User: The target is a heavy metal transport/detoxification protein from Actinomycetes, or possibly one domain of it.

Target sequence: MTQPSDVSRNLPMASNDTGPAESPADPGAPVTGTYAVDGMTCGHCAHAVTQELSAVAGVRDVQVDLVAGGTSTVTVVSDAPLDEAAVTAALEEAGDYTLV

Starting nanobody, numbered sequentially along the chain: QVQLQESGGGLVQPGGSLRLSCSASGSDIRMLYAGWYRQALGKQRELVANIGRRGRTRYIDSVKGRFTISRDNAKNMVYLQMNSLKPEDTAVYFCNAAIRDYARGGLIPSYWGQGTQVTVSS

Co-folded model of the target and the binder:
Amino acid sequence: MTQPSDVSRNLPMASNDTGPAESPADPGAPVTGTYAVDGMTCGHCAHAVTQELSAVAGVRDVQVDLVAGGTSTVTVVSDAPLDEAAVTAALEEAGDYTLV
Amino acid sequence: QVQLQESGGGLVQPGGSLRLSCSASGSDIRMLYAGWYRQALGKQRELVANIGRRGRTRYIDSVKGRFTISRDNAKNMVYLQMNSLKPEDTAVYFCNAAIRDYARGGLIPSYWGQGTQVTVSS
């Protein structure tokens, strides 16, 4: 009962610049998630977040764009879309940070 | 290997109570973030309540004051006490948890239980 894939893709890129949001025909491709995170104040905070998120099953890479005293952006590359519970757990373990 | 198992579902009259339990089985693990979700027939699964390792809780508005999520860290258990049940609470309830697995180097996998049916009907 799989719905036919959307064939309107002209230039399929990892960023989904020109087509549908996902590439359903390639379920094994890594995915990128971007998370808004409140509460980080310093480089030590960014390191702790990186360590804990890297422990989440399936995570390949983590990058933190720190905005001290504001909302930071955390980018995670993983084997499959991550459960929000796992991301939330990692942020709490790192320093009680919250998703926005 | 780690598994989540729910229990405590059943049939209850409106205004009644049920207590759901979720047990994480496995050696050398710690339950981190956990929550209860529900899926009514023909609807998408929705969050009901969640609880962090240190006890921070969150509830959707429709269950506040009626449901209480709690945990027992020593037993790797999460509970959902459901009071003043209404027909709209009828659904399959699922436990979801992120678990630190020390036998796997502290990896944090996440798991879903199989679900337990809650039916509120006269």

Reply: All structures and binding effects discussed here are computed predictions, not experimental findings.

User: Binder P109, in CDR3, only grazes target A57. What does P109->F do?

Reply: It is predicted to strengthen binding, so this mutant becomes the reference on which further substitutions are made. F109 rests against target A57. Nearby, binder L107 gains contact with target A55 and binder I108 with target A86 and A90, while binder A98 leaves A86. The larger side chain probably helps seat this stretch of CDR3 on a nonpolar, alanine-rich surface.

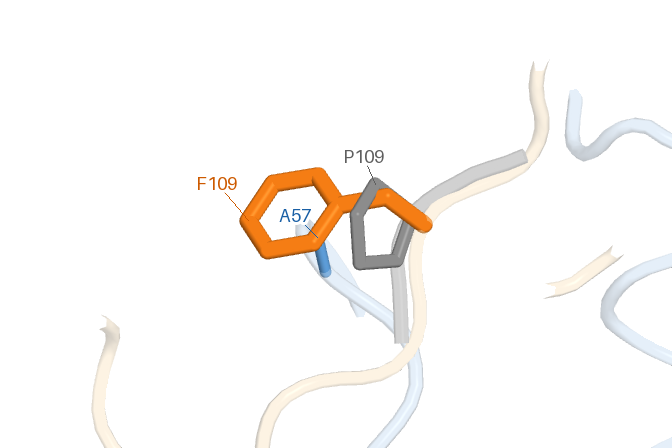
P109->F beside target A57, with the old binder laid onto the new pose, the old side chain in gray, the new one in orange and the target in blue. The close-ups each come from a single predicted structure, whose polar contacts are dashed; the description keeps to bonds found in a majority of the models.

User: Next door, binder S110 lies against target D83 and hydrogen bonds to it. What about S110->D?

Reply: The calculation strongly disfavors it, and the reference keeps S110. D110 puts a negative charge next to that of target D83. Binder W112 loses its hydrogen bond to D83, and binder A98 and I108 lose contact with target A85 and A86, respectively. Repulsion likely contributes to unsettling this patch.

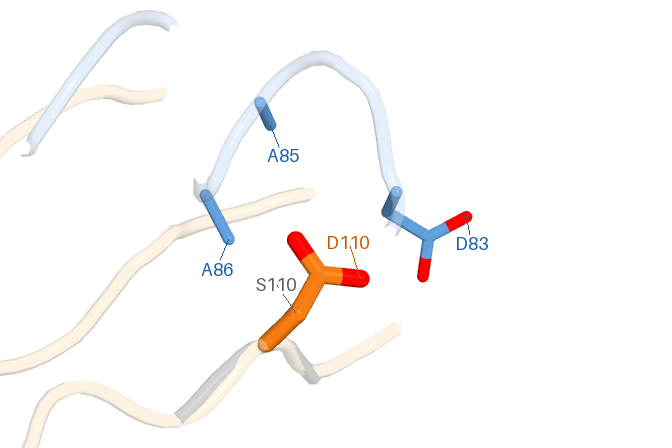
S110->D with target D83, A85 and A86, the old binder overlaid on the new pose.

User: Binder I99, also in CDR3, has no lasting contact with the target. How does I99->V fare?

Reply: Predicted binding is essentially unchanged, so I99 stays. Valine does not engage the target either, which may be why trimming one carbon matters little.

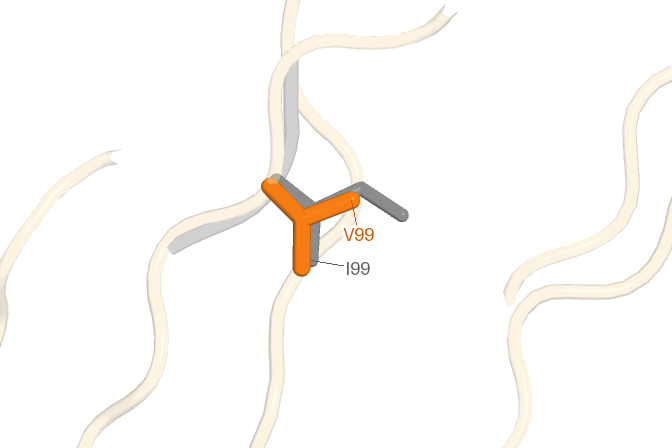
I99->V, with no target residue near enough to show.

User: In CDR2, binder R58 also lacks a steady partner on the target. What happens with R58->L?

Reply: The calculation has no real preference, and the substitution is not kept. L58 finds no partner, the pose shifts, and binder A98 leaves target A85. The positive charge here appears to contribute little.

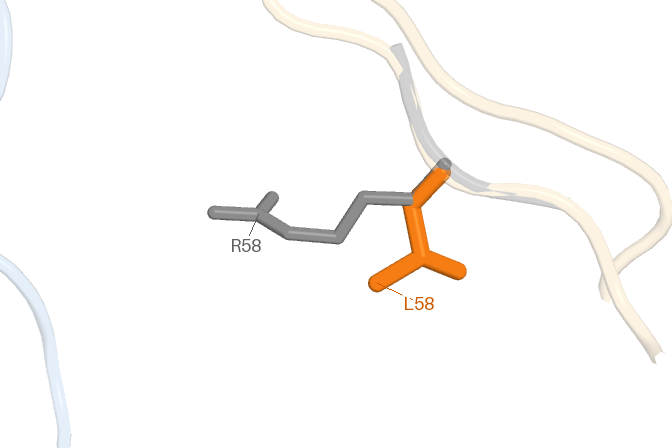
R58->L, with the old binder overlaid on the new pose and no target residue close enough to draw.

User: Binder Y33, in CDR1, covers A85, T88 and A89 on a target helix. What does Y33->N do?

Reply: It comes out about level with the reference, which keeps Y33. N33 reaches only target A89, and binder A98 and I108 lose their contacts with target A85 and A86. The aromatic ring seems dispensable, though the contacts do not explain why these losses cost so little.

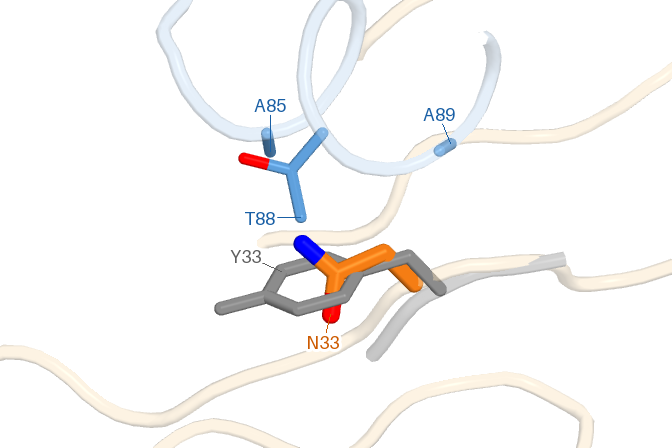
Y33->N with target A85, T88 and A89.

User: Back at binder S110, the hydrogen bond partner of target D83, what about S110->Q?

Reply: This is predicted to weaken binding greatly, so serine stays. Q110 still touches and hydrogen bonds to target D83, but the pose shifts. As with aspartate, binder W112 loses its bond to D83, and packing against target A85 and A86 is lost. Glutamine is neutral, so repulsion cannot explain both mutants. The likelier common cause is that a side chain larger than serine keeps W112 from sharing D83.

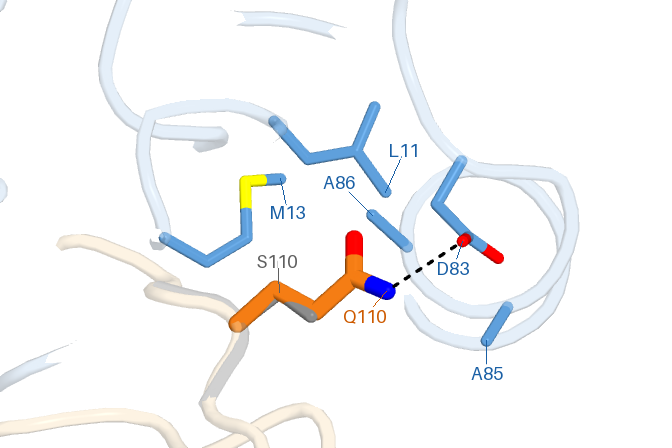
S110->Q with target L11, M13, D83, A85 and A86, the old binder overlaid on the new pose.

User: Binder I108, in CDR3, forms backbone-to-backbone hydrogen bonds with target A55 and A57 and nestles against V56, A86 and A90. How does I108->Y compare?

Reply: It is heavily disfavored by the calculation and is not carried forward. Y108 keeps the backbone bonds, adds a hydrogen bond to target E52 and touches A55, V56 and A90, but it loses A86 and the pose moves. This nonpolar site probably fits a branched aliphatic side chain much better than a long ring with a polar tip, and the extra hydrogen bond does not compensate.

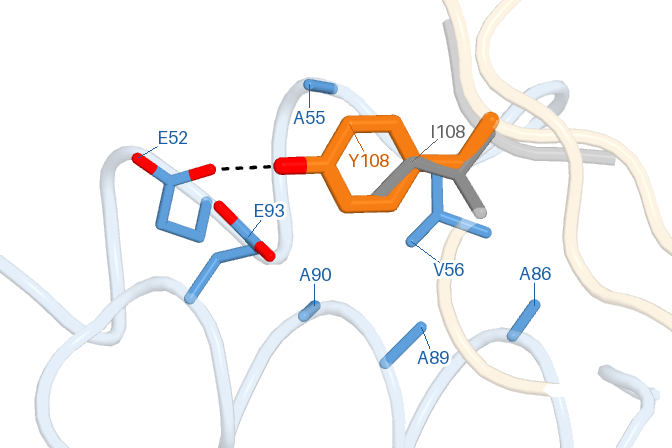
I108->Y among target residues including E52, A55, V56, A86 and A90, the old binder overlaid on the new pose.

User: Binder L32, in CDR1, leans on target A89 and E93. What is the effect of L32->E?

Reply: Binding is predicted to weaken sharply, so L32 remains. E32 gives up that packing and brings its negative charge close to target E93. The pose shifts and binder R53 stops resting against E93, although binder R56 gains a salt bridge to target D96. Lost nonpolar contact and charge repulsion probably both contribute.

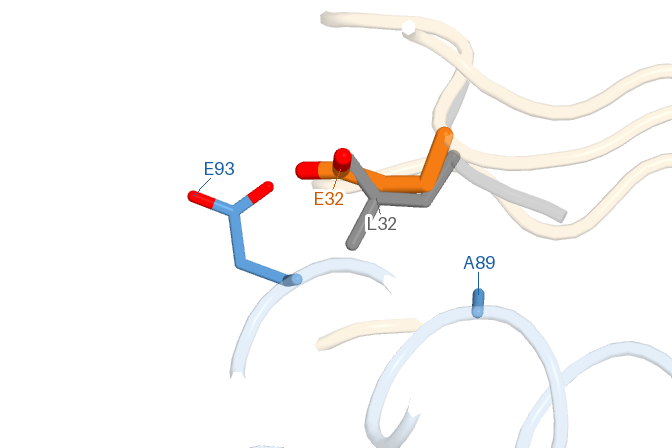
L32->E with target A89 and E93.

User: Binder G52, in CDR2, just brushes target E92. What about G52->N?

Reply: The prediction hardly moves, and G52 is retained. N52 makes the same marginal contact with target E92, suggesting that there is room for a side chain but little for this one to gain.

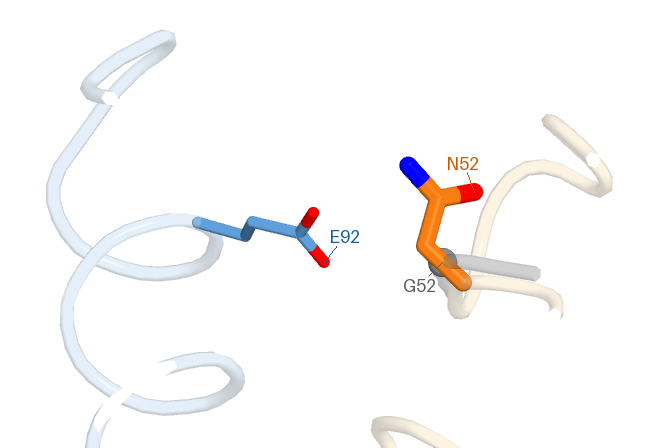
G52->N beside target E92.

User: Binder R54, also in CDR2, hydrogen bonds to the backbone of target E92. How does R54->T fare?

Reply: It is neither favored nor disfavored by the calculation, so the reference stands. T54 has no stable target contact, while binder R56 gains a salt bridge to target D96. The lost hydrogen bond may be minor, or the new bridge may offset it.

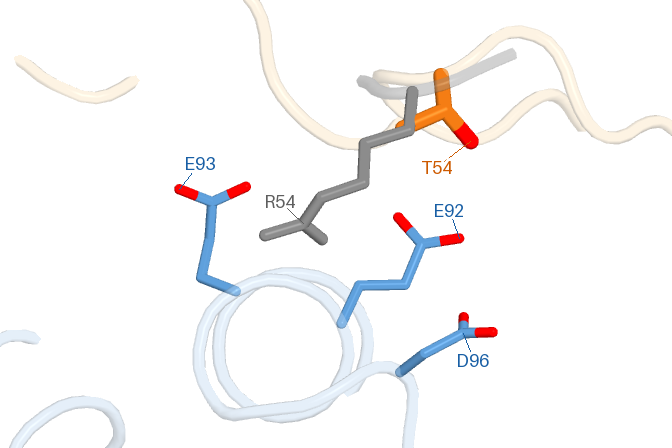
R54->T with target E92, E93 and D96.

User: Returning to binder Y33, which lies over target A85, T88 and A89, what does Y33->V do?

Reply: The calculation favors it, and the reference now carries V33 along with F109. V33 sits against target T88 and A89. Binder R56 gains the salt bridge to target D96, while binder R53 loses its packing against target E93. Valine may fit the helix more snugly than tyrosine while keeping the T88 contact that asparagine loses. The salt bridge alone is a doubtful explanation, since it also appears in mutants that bring no gain.

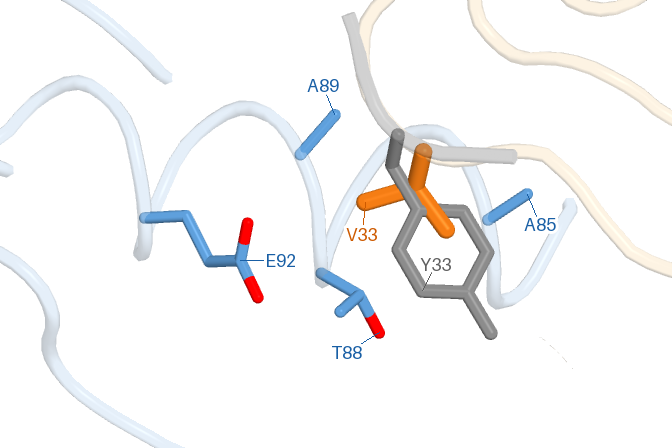
Y33->V with target A85, T88, A89 and E92.

User: In this reference, binder R54 still bonds to the backbone of target E92. What about R54->Q?

Reply: Predicted binding stays about the same, and R54 is kept. Q54 only skims target E92, which supports the idea that the hydrogen bond is expendable.

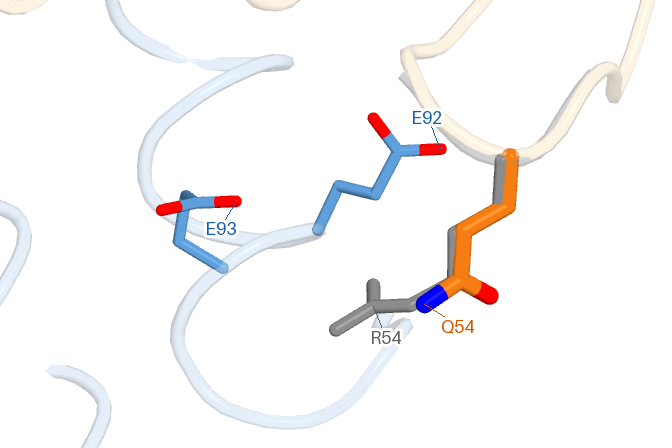
R54->Q with target E92 and E93.

User: Binder G106, in CDR3, makes only glancing contact with target A55. What does G106->S do?

Reply: It makes no appreciable difference to the prediction and is not adopted. S106 remains at the fringe of target A55. Binder V33 picks up contact with target A85, and binder W112 settles against target D83, but these additions seem to be worth little.

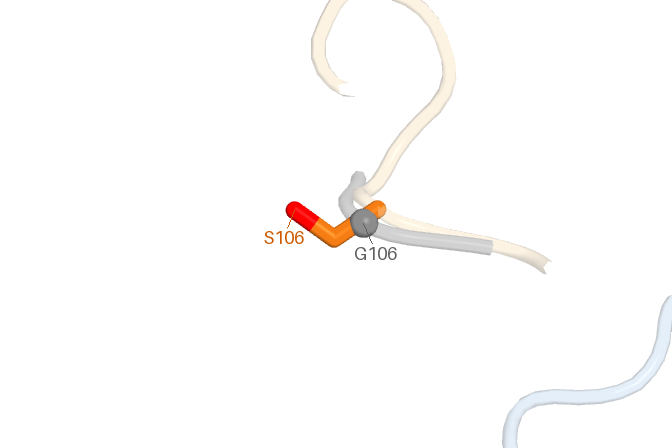
G106->S, with no target residue near enough to show.

User: Binder G52 still scarcely reaches target E92. How does G52->V compare?

Reply: The calculation puts it on a par with the reference, so glycine stays. V52 does press against target E92, and binder V33 and W112 gain the same contacts as in the previous mutant. Taken with the asparagine result, this suggests a tolerant position where added contact need not help.

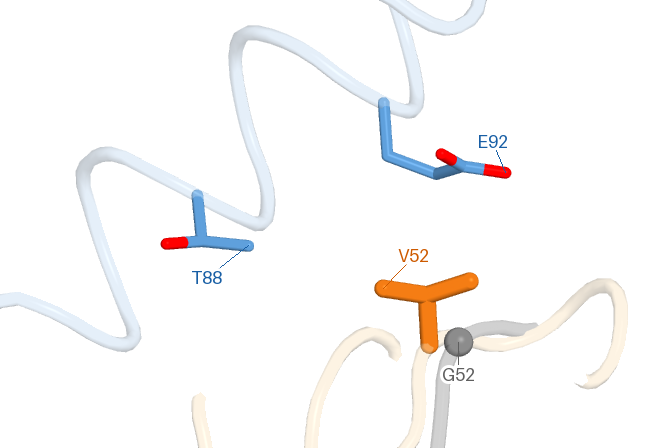
G52->V with target T88 and E92.

User: Binder L107, in CDR3, rests on target A55. What happens with L107->V?

Reply: No clear change in binding is predicted, and L107 stays. V107 contacts target A57 instead of A55, again with the extra contacts from binder V33 and W112. Trading one small nonpolar contact for another is plausibly an even exchange.

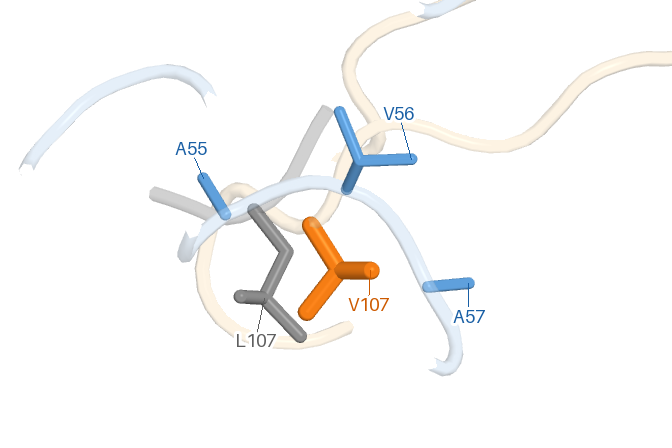
L107->V with target A55, V56 and A57.

User: Binder R54 still has its hydrogen bond to the target E92 backbone. What does R54->K do?

Reply: The computed effect is neutral, leaving the reference as it is. K54 swaps that bond for a salt bridge to target D96. With threonine, glutamine and lysine all tolerated, neither arginine nor its charge appears necessary here.

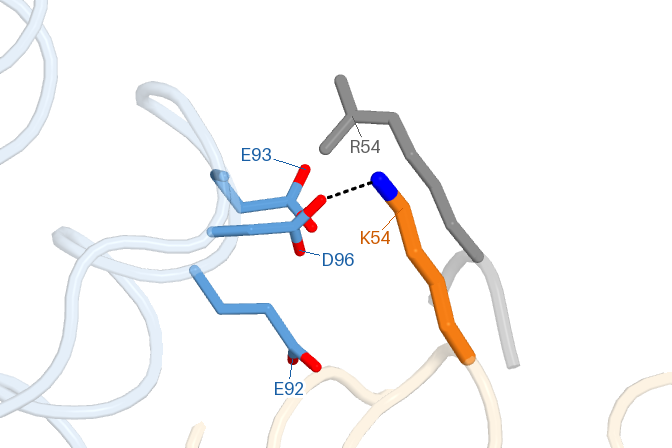
R54->K with target E92, E93 and D96.

User: Which design comes out best overall?

Reply: It is the mutant carrying P109->F and Y33->V, which the calculation strongly favors over the starting nanobody and whose interface is predicted with confidence.

Its sequence is: QVQLQESGGGLVQPGGSLRLSCSASGSDIRMLVAGWYRQALGKQRELVANIGRRGRTRYIDSVKGRFTISRDNAKNMVYLQMNSLKPEDTAVYFCNAAIRDYARGGLIFSYWGQGTQVTVSS

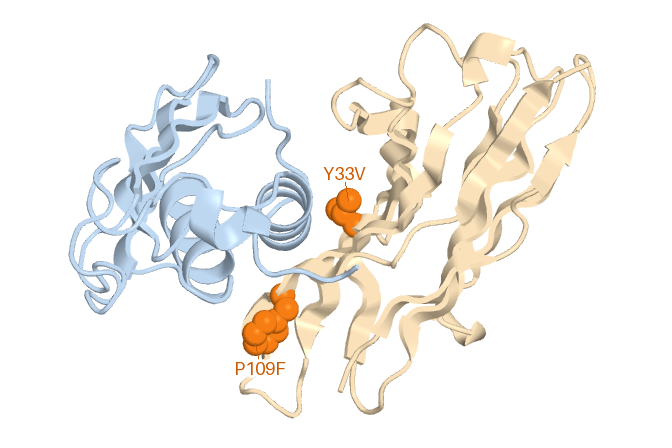
The whole final complex, with the target in pale blue, the binder in pale orange and the side chains of binder V33 and F109 as orange spheres.

User: What does this target want from a binder?

Reply: The predictions favor well-fitted nonpolar side chains on its alanine-rich surface, with polar or positive partners for the surrounding acidic residues. In CDR3, that means a branched aliphatic residue like I108 against target V56, A86 and A90, with its backbone bonded to target A55 and A57. It also means a larger nonpolar residue like F109 on target A57, and a small, neutral S110 that shares target D83 with framework W112. In CDR1, the predictions favor nonpolar L32 and compact V33 against the target helix around T88 and A89.

Binder R53 forms a modelled salt bridge with target E93, binder R100 with target E52 and E93, and binder R56 with target D96, though no substitution tests these arginines directly. Binder positions 52, 54, 58, 99, 106 and 107 tolerate the substitutions tried, without gain. The predictions argue against negative charge beside target D83 or E93 and against extra bulk at binder positions 108 and 110, even when the larger residue offers a hydrogen bond.